# A nanobody against the lysozyme inhibitor MliC

A lone arginine supplies the only positive side chain in the site examined here, a patch of strands and loops otherwise rich in nonpolar residues and glutamates. It belongs to MliC, the membrane-bound inhibitor of c-type lysozyme from Mesorhizobium sp. J18. The binder is a nanobody of 112 residues. All structures and binding effects described here come from computer models, not from measurement.

Target sequence: MAVILLSACVASTETAQDGAQPRFATYSCDDGTEMTVEAVQDKVHVVGPHGTEVELPASPPTQRSRYGTPPYALVIEGTEALWMVSGEVPVTCNR

Starting nanobody: EVQLVESGGGLVQAGGSLRLSCVASGITLGDNFLAWYRQPPGNERDWVATILEDLKFYADSVKGRFTVSRDNAKNTLYLQMNSLEPEDTATYYCWDKLHKIWGQGTLVTVSS

This is the structural model for those sequences.
Amino acid sequence: MAVILLSACVASTETAQDGAQPRFATYSCDDGTEMTVEAVQDKVHVVGPHGTEVELPASPPTQRSRYGTPPYALVIEGTEALWMVSGEVPVTCNR
Amino acid sequence: EVQLVESGGGLVQAGGSLRLSCVASGITLGDNFLAWYRQPPGNERDWVATILEDLKFYADSVKGRFTVSRDNAKNTLYLQMNSLEPEDTATYYCWDKLHKIWGQGTLVTVSS
């Protein structure tokens, strides 16, 4: 019975534990798309909504919730992430 | 009491300028996502501009005319609006994502 519970929902599949952002996370976005975020030292590798693939540095480099290089930015707060592209409406995504 | 208070709205003719302020009290404005939104009469709230540290993002409809900025010493977010058009008529709200709070809004009316 020790089912690992998966929550049934396995949309986001890896562990997020103890408030830390997991190294790799899959998000479901409010526009119906998916986004993946992989942490690599002080950057994130993002496969964003609509297939955009970028690496974004932490901005500033001393924290791990805000990442950006124009025209892109990603803001992570808990299980929520906000994806921004200049000129476009920000997209809220959850894991 | 925690709140954000917008000010600086009013009636202005097309081509004019206004500067909106959003002053926080009871909290320090967050660093993650400070934004201006606007709600045109009868419509949904639309994103206008965001400031994230030194990065600034704008909706295409305001790019080149609006500038977002902040003054940490005054705990205030600003929106400088130039070359105003009637389509900019809306109630403008500030948003602090870190604290998950909105201001009460300030009305901007741009007449032709």

Residues are numbered sequentially along each chain, without an antibody numbering scheme. Each mutant is made from, and compared with, the running best, which at first is the starting nanobody.

## 1. Positions 52 and 58

The first mutant changes L to F at position 52 and Y to V at position 58, both in CDR2. L52 rests against target R66 and V75, while Y58 makes a backbone-to-backbone hydrogen bond with target G87.

Predicted affinity falls, and the starting design stays. The mutant has no reliable modelled pose. Valine retains the backbone groups needed at 58, so crowding by the ring at 52 is a plausible cause, although the mutations cannot be separated.

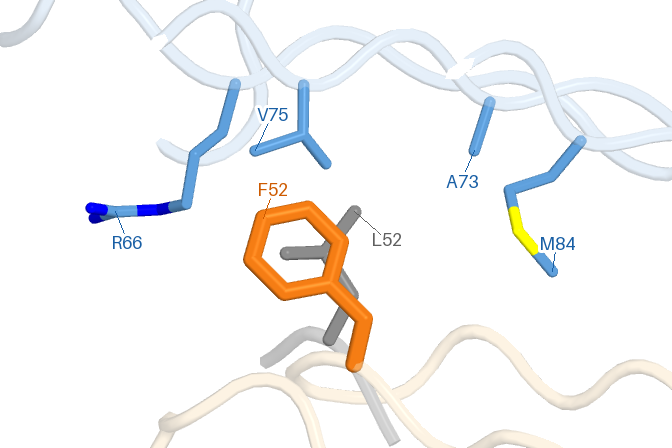
L to F at position 52 near target R66, A73, V75 and M84, with the old side chain gray, the new one orange and target residues blue. Only one of the repeated predictions is pictured each time, with dashes for its possible hydrogen bonds; the description keeps to bonds found in a majority of the models.

## 2. Positions 33 and 56

Here F becomes V at position 33 in CDR1, and K becomes I at position 56 in CDR2. F33 lies on target L82 and M84; K56 has no lasting contact.

Predicted affinity rises, and both mutations enter the running best. V33 meets target V75 instead, I56 still makes no steady contact, and binder N32 loses its hold on R66 and V75. A compact side chain at 33 may seat the loop better, though an indirect contribution from I56 remains possible.

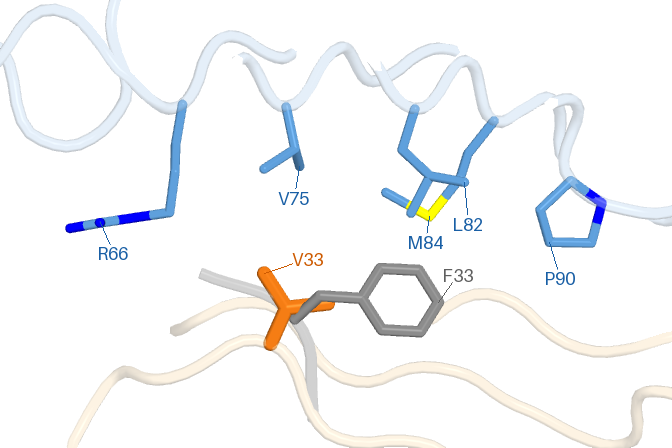
F to V at position 33, with target R66, V75, L82, M84 and P90.

## 3. Positions 31 and 97

This mutant combines D to N at position 31 in CDR1 with K to S at position 97 in CDR3. D31 only grazes target R66. K97 forms salt bridges with target E77 and E80 and leans on L82.

The pair is predicted to be deleterious and is dropped. No dependable pose emerges. Serine offers neither lysine's charge nor its reach toward L82, which may explain the loss.

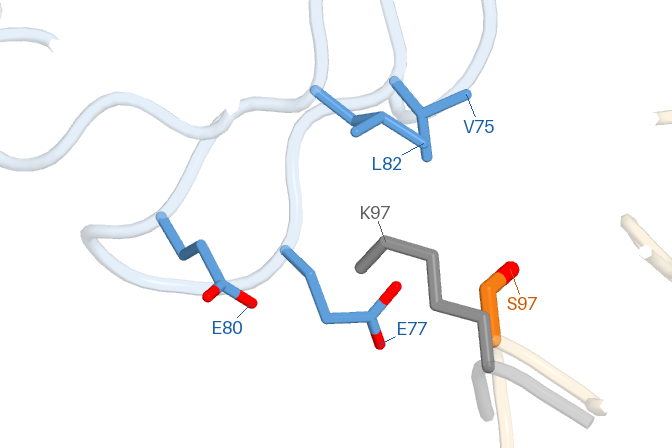
K to S at position 97, with target V75, E77, E80 and L82.

## 4. Positions 52 and 57

Two CDR2 side chains shrink: L to A at position 52 and F to T at position 57. L52 contacts target R66 and V75, and F57 covers target Y72, A73, M84, V85 and S86.

Predicted affinity increases, making this the running best. A52 merely brushes R66, V75 and M84, while T57 keeps M84, V85 and S86. The backbone of binder D31 gains a hydrogen bond to R66, and binder L55 gains target A73 while leaving P70. Removing bulk probably lets the loops settle differently against the strands.

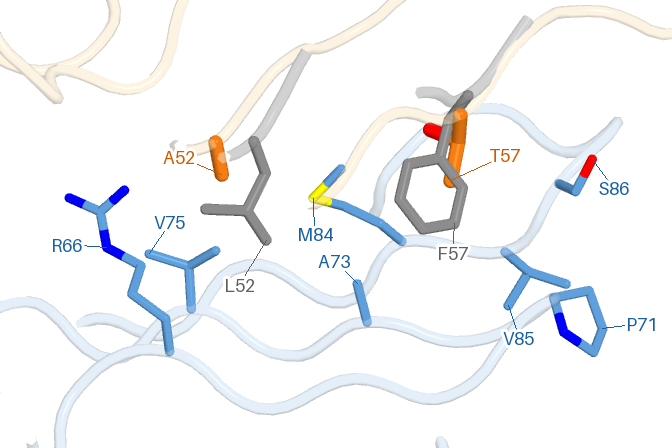
F to T at position 57 and L to A at position 52, with target R66, P71, A73, V75, M84, V85 and S86.

## 5. Positions 31 and 57

Next come D to N at position 31 and T to F at position 57. D31 bonds to target R66 through its backbone, and T57 touches target M84, V85 and S86.

The combination is predicted to be neutral, so the running best stands. N31 preserves the hydrogen bond, as suits a main-chain interaction. F57 adds target P71, Y72 and A73 without evident benefit. This hints that the preceding gain owes more to alanine at 52 than to threonine at 57.

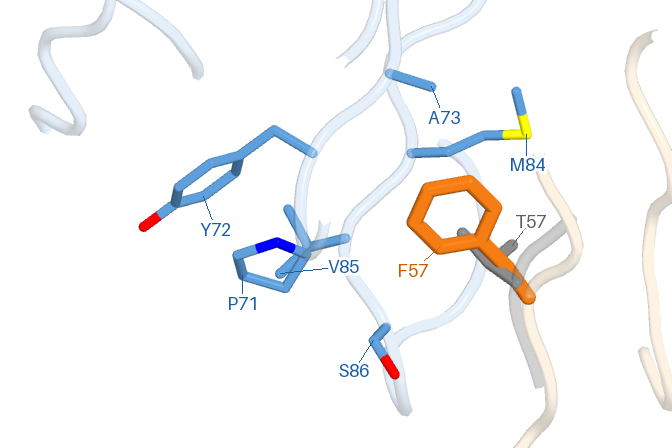
T to F at position 57, with target P71, Y72, A73, M84, V85 and S86.

## 6. Positions 33 and 57

V to F at position 33 accompanies T to F at position 57. V33 sits against target V75, and T57 against target M84, V85 and S86.

Predicted affinity is lower, and neither mutation is kept. F57 again extends over P71, Y72 and A73, while F33 trades V75 for L82. Binder N32 gains hydrogen bonds to R66 and E77, but the D31–R66, L55–A73 and K97–L82 contacts between binder and target disappear. Since F57 appears tolerated in mutant 5, the ring at 33 is the likelier culprit.

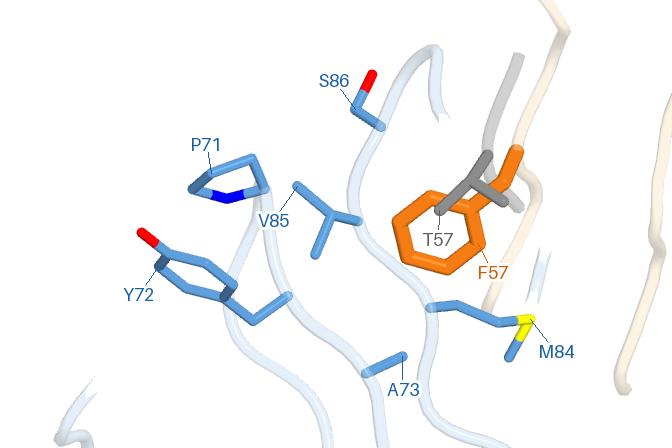
T to F at position 57, with target P71, Y72, A73, M84, V85 and S86.

## 7. Positions 52 and 58

The mutations are A to L at position 52 and Y to R at position 58. A52 lightly touches target R66, V75 and M84, and the Y58 backbone pairs with target G87.

Predicted affinity falls sharply, leaving the running best unchanged. The model finds no convincing pose. Leucine may undo the closer fit that alanine allows, but it is accommodated in the starting design, so arginine at 58 may well share the blame.

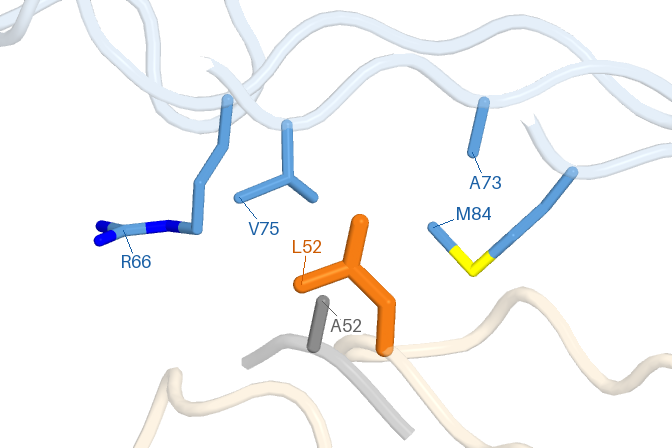
A to L at position 52, with target R66, A73, V75 and M84.

## 8. Positions 34 and 57

This mutant carries L to G at position 34 in CDR1 and T to F at position 57. L34 has no persistent target contact; T57 meets target M84, V85 and S86.

Predicted affinity is essentially unchanged, and the mutant is set aside. G34 also stays out of the interface, and F57 adds P71, Y72 and A73 as before. Position 57 appears to accept either residue.

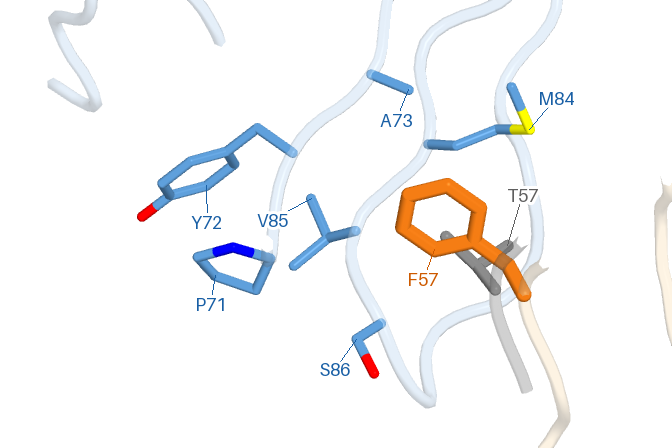
T to F at position 57, with target P71, Y72, A73, M84, V85 and S86.

## 9. Positions 31 and 55

D changes to G at position 31, and L to I at position 55 in CDR2. The D31 backbone bonds to target R66, while L55 lies along target R66, Y67, G68 and A73.

Together they are predicted to weaken binding greatly and are discarded. With no trustworthy pose, explanations are tentative. Glycine may loosen CDR1, and isoleucine, which branches nearer the backbone, may fit the strand less well than leucine.

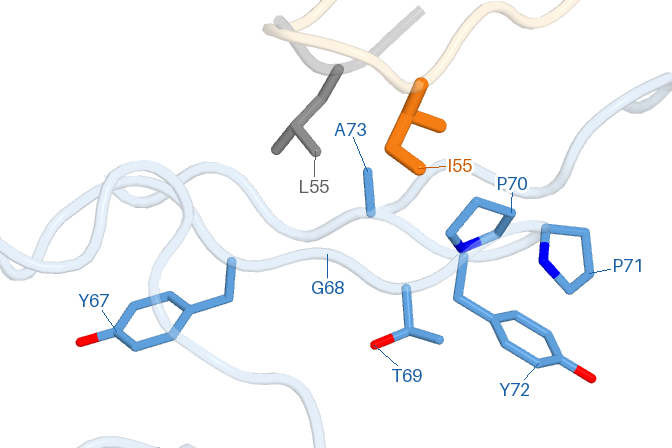
L to I at position 55, with the target stretch from Y67 to A73.

## 10. Positions 31 and 33

Both CDR1 side chains lengthen, with D to E at position 31 and V to M at position 33. D31 holds target R66 by its backbone, and V33 contacts target V75.

A large decrease in predicted affinity rules the pair out. No pose is well defined. Glutamate conserves the charge at 31, so the more suggestive change is methionine, which may be too long for the space beside V75.

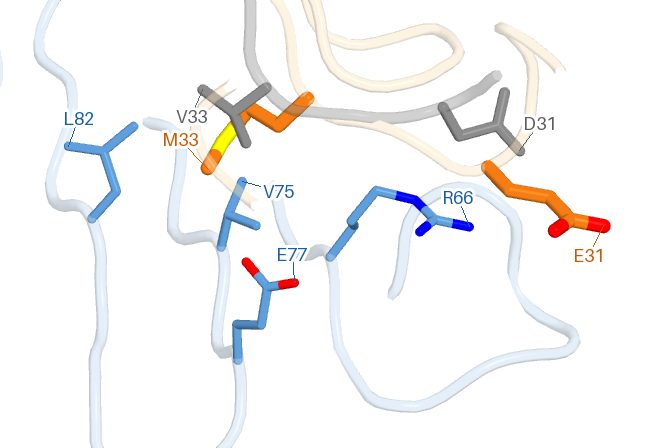
V to M at position 33 and D to E at position 31, with target R66, V75, E77 and L82.

## 11. Positions 55 and 57

Serine enters twice, as L to S at position 55 and T to S at position 57. L55 covers target R66, Y67, G68 and A73; T57 touches target M84, V85 and S86.

Predicted affinity is much lower, and the running best stays. The mutant's placement is uncertain. Both mutations remove nonpolar surface, which probably leaves CDR2 too little to bury against the target.

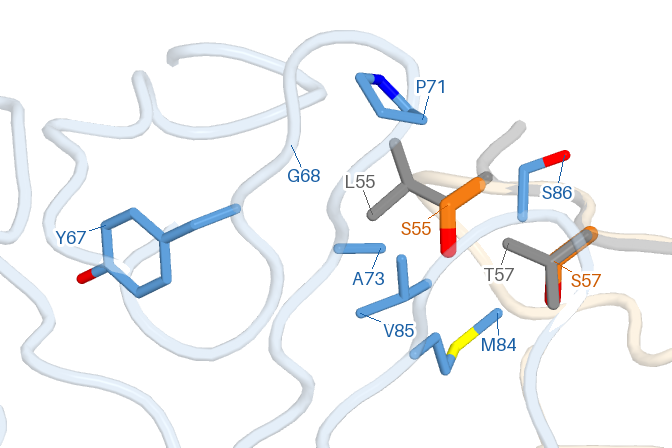
L to S at position 55 and T to S at position 57, laid onto the earlier design's pose, with target Y67, G68, P71, A73, M84, V85 and S86.

## 12. Positions 55 and 97

This mutant pairs L to D at position 55 with K to R at position 97. L55 lies along target R66 to G68 and A73, while K97 bridges to target E77 and E80 and touches L82.

The result is predicted to be strongly deleterious and is not retained. No credible pose is found. Arginine keeps the charge at 97, whereas aspartate puts a charge where leucine makes nonpolar contact. The cost of desolvating it may outweigh any attraction to R66.

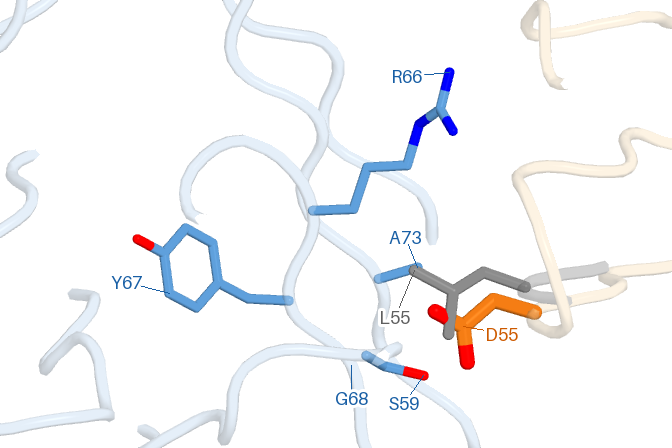
L to D at position 55, with target S59, R66, Y67, G68 and A73.

## 13. Positions 32 and 97

The changes are N to K at position 32 in CDR1 and K to Y at position 97. N32 has no steady contact at this stage. K97 pairs with target E77 and E80 and rests on L82.

These mutations are predicted to strengthen binding, and both are carried forward. Y97 gives up the salt bridges and lies on L82 and P90, while binder L98 gains contact with E77. Burying a ring may be worth more than exposed ion pairs, which compete with water. K32 makes no lasting contact, but could help through long-range attraction.

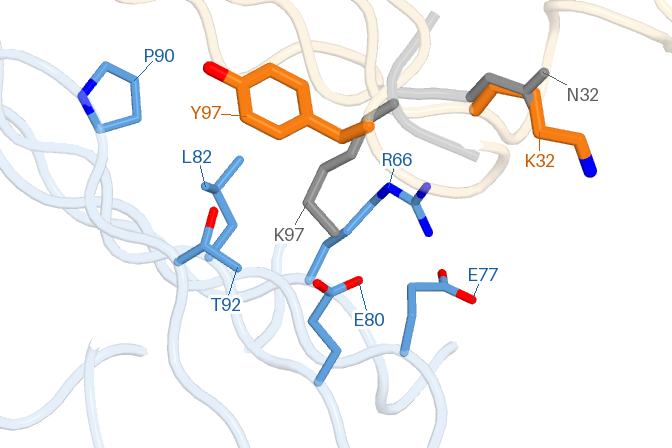
K to Y at position 97 and N to K at position 32, with target R66, E77, E80, L82, P90 and T92.

## 14. Positions 57 and 98

T to F at position 57 now joins L to F at position 98 in CDR3. T57 contacts target M84, V85 and S86, and L98 touches target E77.

Predicted affinity is higher, and this becomes the running best. F98 spans V75, E77 and E80. F57 adds P71, Y72 and A73, while binder L55 loses G68 and A73. Given the neutral results with F57 in mutants 5 and 8, the broader packing of F98 is the likelier source of the gain.

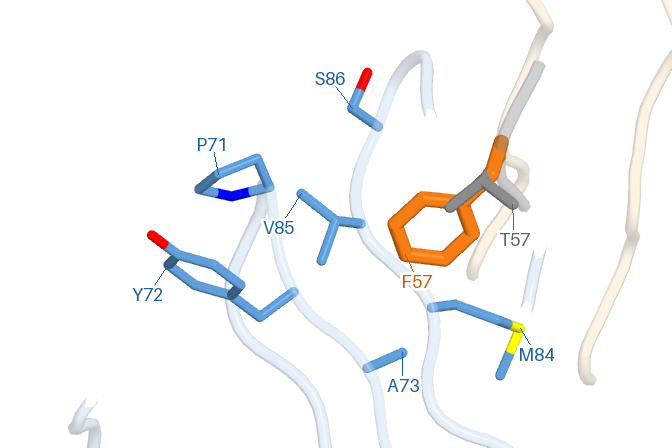
T to F at position 57, with target P71, Y72, A73, M84, V85 and S86.

## 15. Positions 33 and 97

This mutant has V to Y at position 33 and Y to K at position 97. V33 contacts target V75, and Y97 lies on target L82 and P90.

Predicted affinity decreases steeply, so the running best holds. No reliable pose results. Tyrosine probably crowds position 33, in keeping with the phenylalanine and methionine mutants, and losing the ring at 97 may compound the damage.

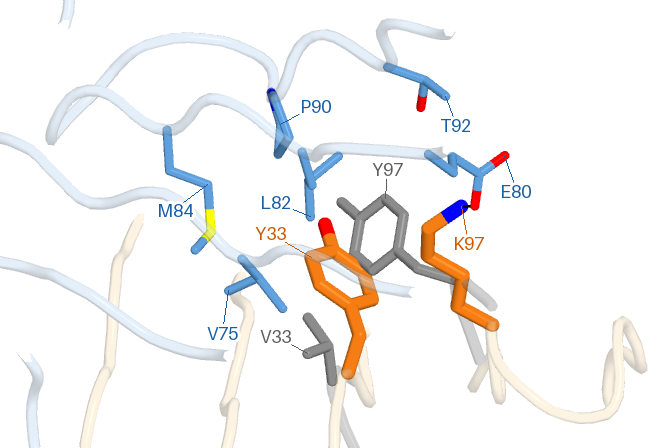
Y to K at position 97 and V to Y at position 33, with target V75, E80, L82, M84, P90 and T92.

## 16. Positions 97 and 98

In CDR3, Y becomes K at position 97 and F becomes V at position 98. Y97 covers target L82 and P90; F98 covers target V75, E77 and E80.

Predicted affinity falls a long way, and both mutations are rejected. K97 restores the salt bridges to E77 and E80 and keeps L82, but V98 scarcely reaches E77. Contact with target G87 passes from binder W47 to D60. The recovered ion pairs apparently cannot replace the packing of the two rings.

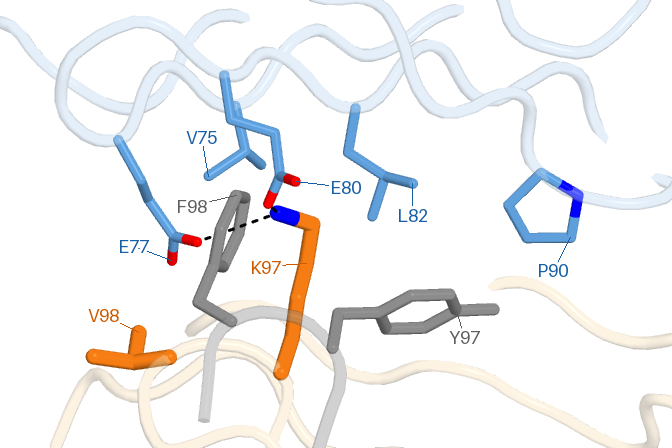
Y to K at position 97 and F to V at position 98, with target V75, E77, E80, L82 and P90.

## 17. Positions 33 and 52

Tyrosine enters at two sites, as V to Y at position 33 and A to Y at position 52. V33 rests on target V75, and A52 skims target V75 and M84.

The pair is predicted to weaken binding severely and is dropped. The model yields no dependable pose. Both positions face V75, so two large rings probably keep the surfaces apart.

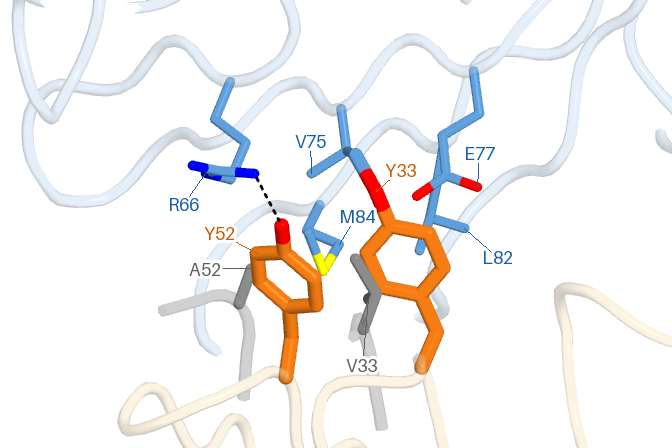
V to Y at position 33 and A to Y at position 52, with target R66, V75, E77, L82 and M84.

## What the target favors

Mutant 14 is the overall best, with far higher predicted affinity than the start and a moderately confident modelled interface. It differs from the start by K32, V33, A52, I56, Y97 and F98; position 57 is back to phenylalanine.

Final nanobody: EVQLVESGGGLVQAGGSLRLSCVASGITLGDKVLAWYRQPPGNERDWVATIAEDLIFYADSVKGRFTVSRDNAKNTLYLQMNSLEPEDTATYYCWDYFHKIWGQGTLVTVSS

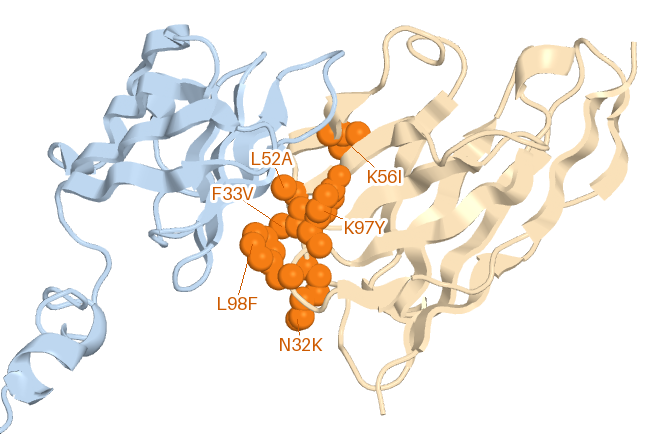
The final complex, with the target pale blue, the binder pale orange and side chains that differ from the start as orange spheres.

Because every mutant carries two mutations, individual preferences are inferences. The predictions favor small side chains facing target V75, namely valine at binder position 33 and alanine at 52. In CDR3 they favor aromatic rings, with Y97 on target L82 and P90, and F98 across target V75, E77 and E80. Position 57 accepts phenylalanine or threonine against target M84 to S86.

Several original binder residues complete the modelled interface. Untested here, W47 covers target G87 to P90, T50 meets M84, K63 hydrogen bonds to S86, and E53 and K100 form salt bridges with R66 and E80, respectively. Binder Y58 pairs its backbone with target G87, and both mutants that replace it have lower predicted affinity.

The predictions argue against bulk at 33 or 52, against replacing L55 with isoleucine, serine or aspartate, and against trading the CDR3 rings for a salt bridge and a smaller side chain.